Target, the Xcc1710-like domain-containing protein from Xanthomonadales: MQLMWQPDESPRAITGVDGQRVRMGATWQTRSFWVDARRTQPWTPARLEDIDESALSELLDAGPEVILLGTGPRARLLAPALQAGILRRGCGIECMDNAAAARTYNVLLGEGRAVLAAFLIDAD

Starting minibinder: SEEELVELAEEAFREFVKEFDGSVTDYEIFLSSKGSNITVSIFLNLKDNPGEWLYFRFRKRKKR

Folding the sequences together gives this model.
Amino acid sequence: MQLMWQPDESPRAITGVDGQRVRMGATWQTRSFWVDARRTQPWTPARLEDIDESALSELLDAGPEVILLGTGPRARLLAPALQAGILRRGCGIECMDNAAAARTYNVLLGEGRAVLAAFLIDAD
Amino acid sequence: SEEELVELAEEAFREFVKEFDGSVTDYEIFLSSKGSNITVSIFLNLKDNPGEWLYFRFRKRKKR
């Protein structure tokens, strides 16, 4: 019986969260971005209030089964109308702080789930 | 059982932490399952780099 130590070496691995910053690979990100198993992209909203249907449609077009929305250093709730729009597209959504979203993303990605994490980072 | 898998993961973690002596402040363990697989996810929080972690995954196939 053997437990193998398997560190995540992906350049898109989320390796830390510090206040407003999220670390991807070896680089701290200071602006909002999203990531899934295939790619990462800059994401326009800096704050929860900036999220509109266009910003969410960008995430949905990547085809995830669930979106993990990191709302910054503290968990906040996305407007119910926006959440309903995501659910109507057959996609789950979970809102949480960035640290929780990062950890949950790593777990679900490692399970082979079609997960997308979007991190709000308000640089100023 | 899940309890037994957590115990094994904690034992493995203690052996690995000896190799990181002084570098880890604490850890977080998550259990998840998909089909016949159980995954133990361990996040090791770094002492000298707050906010950074090392992430390790152990997978075990359930036997029935």

Every structure and binding outcome here is a computed prediction, not a measurement.

## Mutant 1

What happens when the starting binder takes arginine in place of Glu28 (first strand) and alanine in place of Phe58 (third strand)?

Prediction: Affinity is expected to stay about level, so the starting design remains the incumbent. A salt bridge to target Arg103 gives way to neighbouring like charges, and Ala58 loses target Met4 while keeping Leu3 and Trp5. New packing of binder Val40 and Ile42 against Trp5 may compensate.

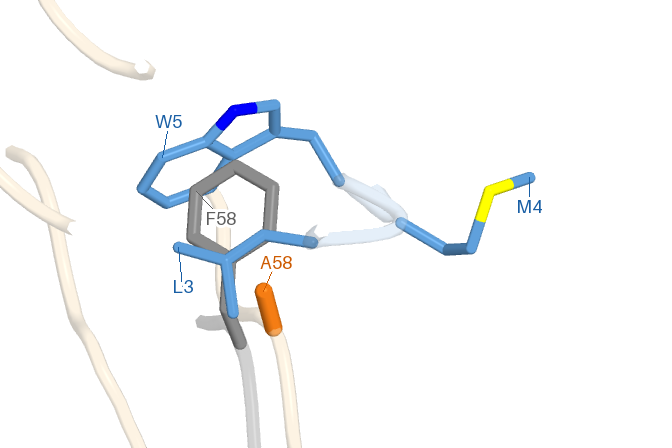
Alanine in place of Phe58 beside target Leu3, Met4 and Trp5, with the old side chain gray, the new orange and target residues blue. Each close-up shows one of several predicted models, with close polar atoms joined by dashes; the text counts only contacts that most of the models share.

## Mutant 2

How does the first strand fare with histidine in place of Glu28 and tyrosine in place of Phe30?

Prediction: This mutant is predicted to bind better and becomes the incumbent. The salt bridge goes, but both new residues hydrogen-bond to and pack against target Arg103. Tyrosine adds a hydroxyl while preserving the ring's contact with target Val107, so the pair plausibly suits this partly charged, partly greasy surface.

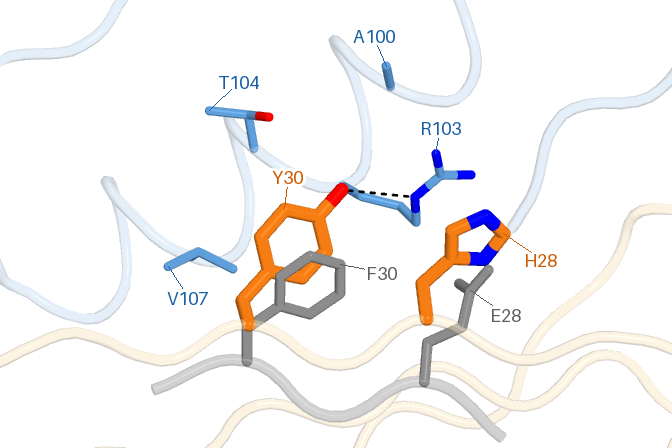
Histidine in place of Glu28 and tyrosine in place of Phe30, near target Arg103 and Val107.

## Mutant 3

What follows from isoleucine in place of Glu15 in the binder's helix, threonine in place of Ser32 (first strand) and phenylalanine in place of Tyr55 (third strand)?

Prediction: The set is predicted to be harmless, but the incumbent stays. Thr32 preserves the hydrogen bond to target Glu111 and adds packing, while Phe55 keeps target Asn106 and reaches Asp8. Position 15 hardly engages the target in either form.

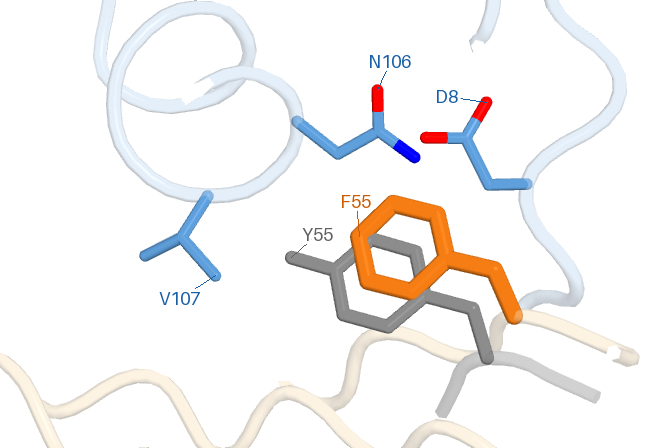
Phenylalanine in place of Tyr55, with target Asp8, Asn106 and Val107.

## Mutant 4

Consider glutamate in place of His28, isoleucine in place of Val40 (second strand) and serine in place of Lys60. How does binding respond?

Prediction: The modelled interface deteriorates, and the mutations are dropped. Glu28 rests against target Arg103 without histidine's hydrogen bond or the original salt bridge. That loss may outweigh the new contacts of Ile40 with target Leu3 and Ser60 with target Met1.

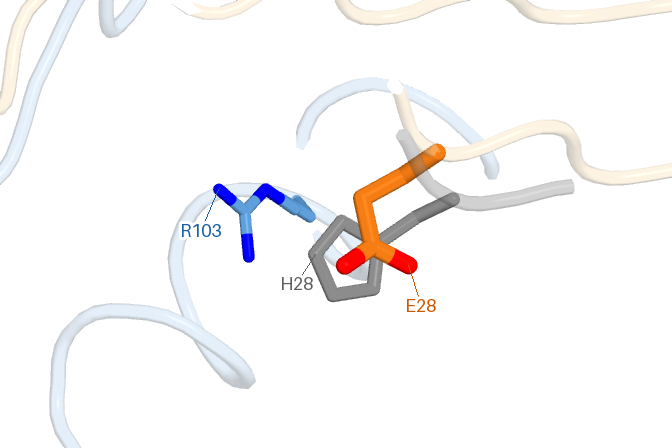
Glutamate in place of His28, next to target Arg103.

## Mutant 5

What is the effect of threonine in place of Ala9 and glycine in place of Glu15, both helical, with glutamine in place of Arg57 (third strand)?

Prediction: These mutations are expected to reduce affinity and are discarded. Arg57 packs against target Gln6 and hydrogen-bonds to the Gly110 backbone, whereas the shorter glutamine only grazes them. Neither new helix residue holds the target, though glycine could destabilize the helix.

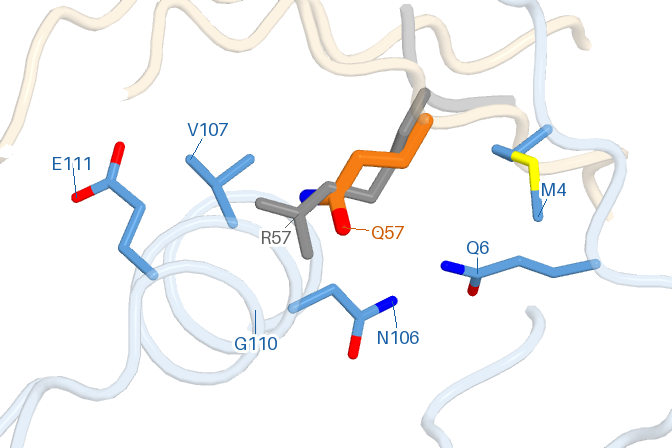
Glutamine in place of Arg57, near target Gln6 and Gly110.

## Mutant 6

How does the binder do with valine in place of Ser32 and alanine in place of Phe58?

Prediction: The modelled interface improves, giving a new incumbent. Val32 trades a hydrogen bond to target Glu111 for packing against it. Ala58 touches target Leu3 and Trp5, where phenylalanine touched Met1 and Leu3. Binder Glu11 now hydrogen-bonds to the Leu3 backbone and binder Ala12 meets Trp5, suggesting that removing the ring lets the target's N-terminal segment settle against the helix.

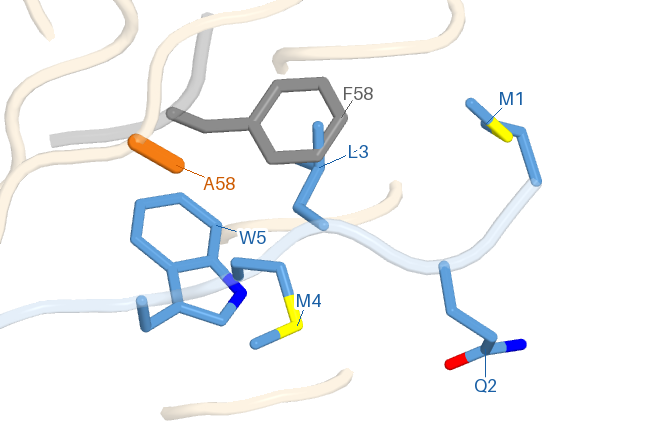
Alanine in place of Phe58, alongside target Met1 through Trp5.

## Mutant 7

What comes of serine in place of Val40 and asparagine in place of Lys60?

Prediction: The pair is predicted to be harmful, so the incumbent stands. Position 40 still touches target Trp5, and position 60 target Met1 and Leu3, but shorter or more polar side chains may cover these hydrophobic residues less well. Binder Leu8 and Glu11 also lose Leu3.

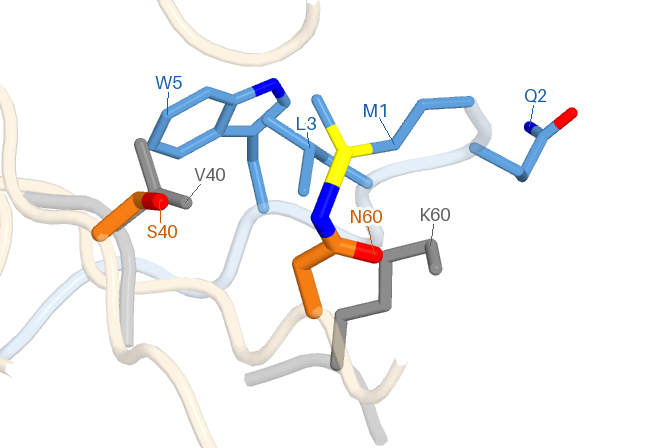
Serine in place of Val40 and asparagine in place of Lys60, near target Met1, Leu3 and Trp5.

## Mutant 8

Suppose the binder has asparagine in place of Thr39 (second strand) and tryptophan in place of Gly51 (a loop). What results?

Prediction: It is predicted to bind worse and is set aside. Local contacts do not explain this: Asn39 keeps the hydrogen bond to target Glu111, and Trp51 keeps the backbone bond to target Val17 while adding Asp18 and Trp28. The loop may need glycine's flexibility, and the binder's helix loses contacts with target Leu3.

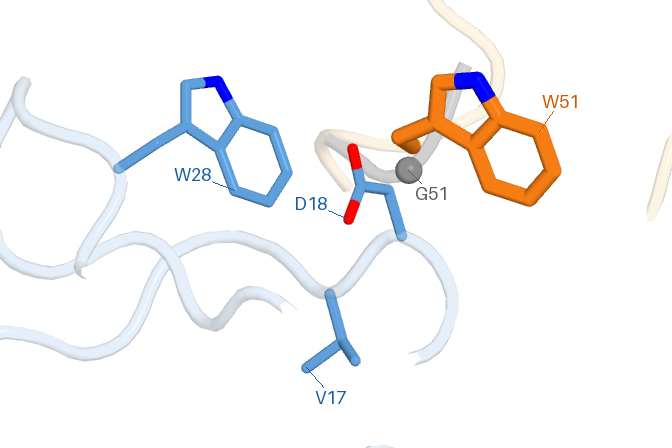
Tryptophan in place of Gly51, with target Val17, Asp18 and Trp28.

## Mutant 9

Where do lysine in place of Glu15 and methionine in place of Arg57 leave the design?

Prediction: Affinity is expected to fall, and neither mutation is kept. Lys15 gives up target Trp5. Met57 loses both the backbone pairing with target Gln6 and the hydrogen bond to the Gly110 backbone. As with glutamine earlier, arginine's long reach and polar tip seem hard to replace.

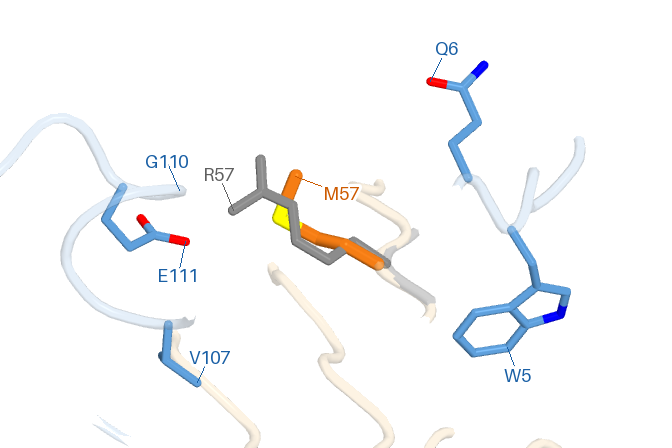
Methionine in place of Arg57, near target Trp5, Gln6 and Gly110.

## Mutant 10

What about serine in place of Val32 and alanine in place of Ser41 (second strand)?

Prediction: The modelled interface deteriorates, leaving the incumbent unchanged. Ser32 regains its hydrogen bond to target Glu111 but loses the packing, while position 41 only brushes target Val107 either way. Covering Glu111 may matter more here than bonding to it, although helix contacts with target Leu3 and Trp5 also disappear.

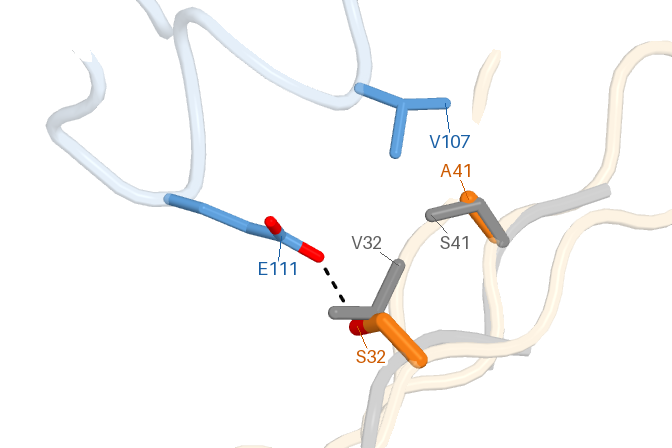
Serine in place of Val32 and alanine in place of Ser41, with target Val107 and Glu111.

## Mutant 11

How does binding respond to tyrosine in place of Phe20 (a loop), phenylalanine in place of Trp53 (third strand) and alanine in place of Lys60?

Prediction: Together they are predicted to be harmful and are not retained. Phe53 keeps target Ile14, Thr15 and Gly16, but loses Val17, Ala102, Arg103 and the hydrogen bond to the Ile14 backbone. Ala60 lets go of target Leu3, and position 20 makes no lasting contact. Blame cannot be assigned to any one mutation.

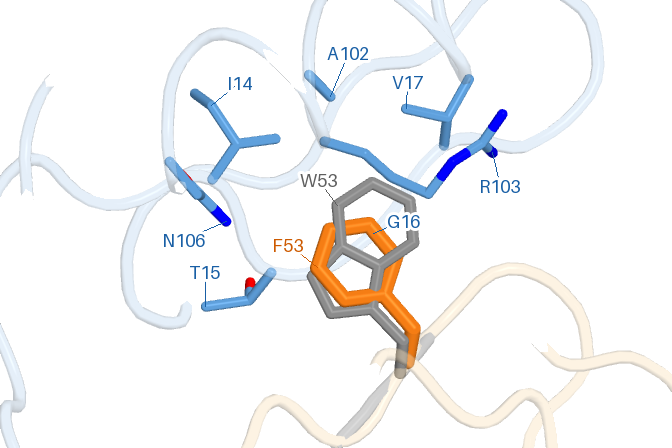
Phenylalanine in place of Trp53, among target Ile14 through Val17, Ala102 and Arg103.

## Mutant 12

What happens with serine in place of Thr39, tyrosine in place of Ser41 and glutamine in place of Ala58?

Prediction: This mutant is predicted to bind worse, so the incumbent holds. Tyr41 gains packing with target Val107 and Glu111 and a hydrogen bond to the latter, while Ser39 keeps its bond to Glu111 but loses packing. Gln58 loses target Leu3, as do binder Leu8 and Glu11, hinting that a larger side chain displaces that segment.

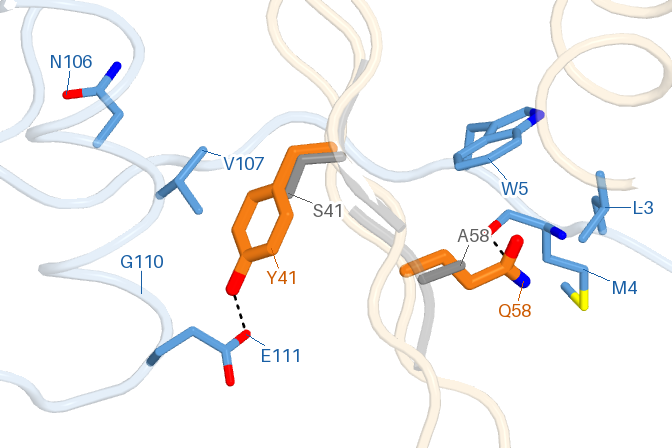
Tyrosine in place of Ser41 and glutamine in place of Ala58, with target Leu3, Trp5, Val107 and Glu111.

## Mutant 13

What is the outcome of alanine in place of Glu11 and arginine in place of Glu15, both helical, plus glutamine in place of Tyr55?

Prediction: The combination is expected to enhance affinity and becomes the incumbent. Gln55 keeps the backbone pairing with target Asp8 and hydrogen-bonds to Asp8 and Asn106, so an amide may suit these polar neighbours better than a ring. Arg15 maintains packing against target Trp5, while Ala11 gives up the hydrogen bond to the target's Leu3 backbone.

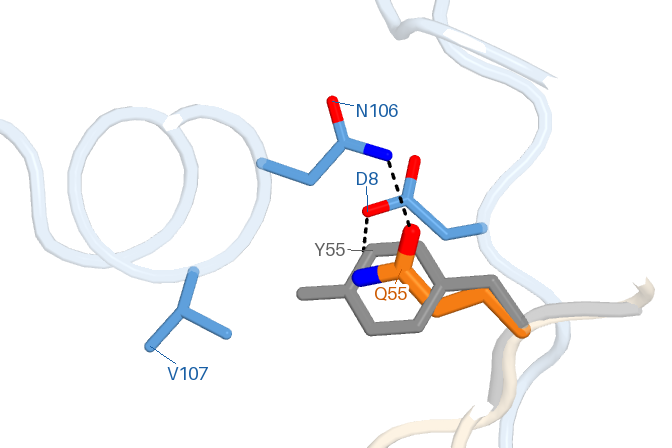
Glutamine in place of Tyr55, with target Asp8, Asn106 and Val107.

## Mutant 14

How does the design fare with asparagine in place of Ser41 and phenylalanine in place of Trp53?

Prediction: The pair is predicted to be helpful and is carried forward. Asn41 packs against target Val107, which serine only skimmed. Phe53 again has fewer contacts than tryptophan, but this time retains target Ala102 along with Ile14, Thr15 and Gly16. Set beside mutant 11, this suggests that the smaller ring's effect depends on the accompanying residues.

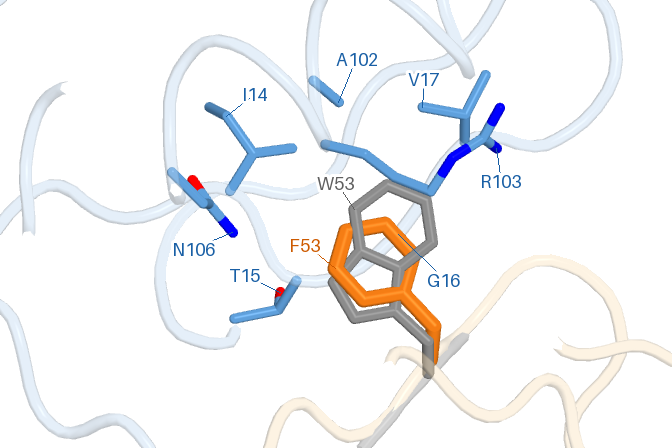
Phenylalanine in place of Trp53, near target Ile14, Thr15, Gly16 and Ala102.

## Mutant 15

What follows from tyrosine in place of Phe20 and phenylalanine in place of Ala58?

Prediction: They are expected to reduce affinity and are dropped. Position 20 stays clear of the target. Phe58 adds target Met4, but binder Leu8 loses target Leu3, and binder Ala12 and Val40 lose target Trp5. The ring seems to gain contact at its neighbours' expense.

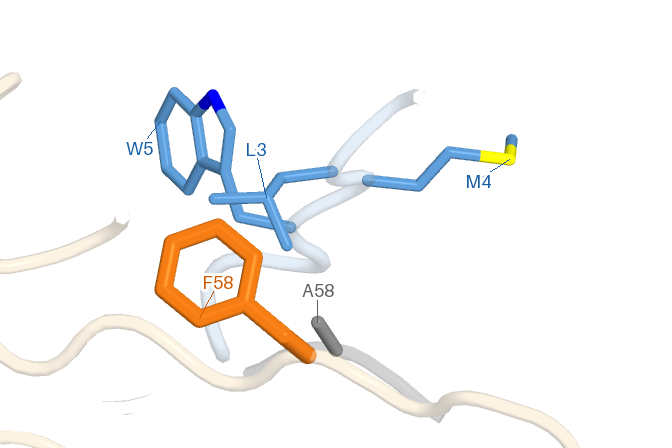
Phenylalanine in place of Ala58, with target Leu3, Met4 and Trp5.

## Mutant 16

What comes of isoleucine in place of Leu31 (first strand) with phenylalanine in place of Ala58?

Prediction: The modelled interface deteriorates, and the incumbent stays. Position 31 has no stable target contact in either form. Phe58 exchanges target Trp5 for Met1, and binder Leu8, Ala12 and Val40 lose the same contacts as in mutant 15, which points to crowding by the ring.

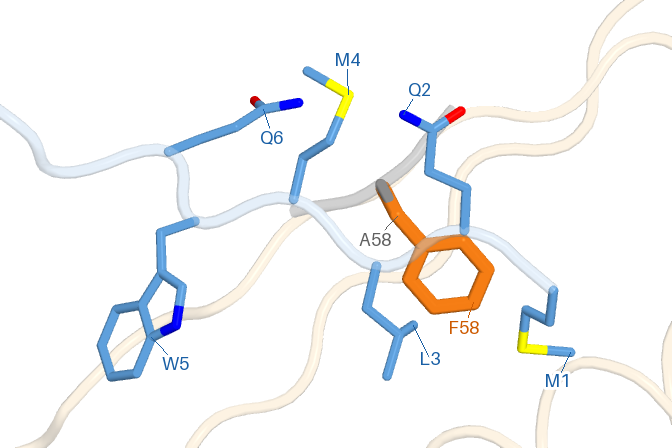
Phenylalanine in place of Ala58, alongside target Met1 through Gln6.

## What this target wants

Mutant 14 is the best design overall, predicted to bind far better than the starting binder: SEEELVELAEAAFRRFVKEFDGSVTDYHIYLVSKGSNITVNIFLNLKDNPGEFLQFRARKRKKR

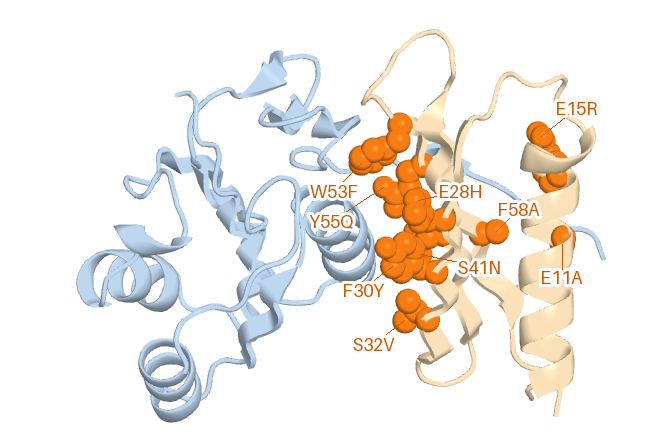
The final complex, with the target pale blue, the binder pale orange and side chains that differ from the start as orange spheres.

The predictions favor a third strand that pairs with the target's backbone, with binder Arg57, Gln55 and Phe53 meeting target Gln6, Asp8 and Thr15, and loop residue Gly51 meeting Val17. They favor arginine at 57, an amide at 55 and an aromatic ring at 53, though not necessarily tryptophan.

Along the target's helical face, they favor hydrogen-bonding rings (binder His28 and Tyr30) at Arg103, packing from binder Asn41 and Phe43 at Val107, and binder Val32 with a hydrogen-bonding Thr39 at Glu111. At the target's N-terminus, a small Ala58 appears to leave room for binder Leu8 and Lys60 to cover Leu3, and for Ala12, Arg15, Phe16 and Val40 to surround Trp5.

The predictions disfavor bulk at binder positions 51 and 58, replacing Arg57 and shortening Lys60, although each was tried only alongside other mutations.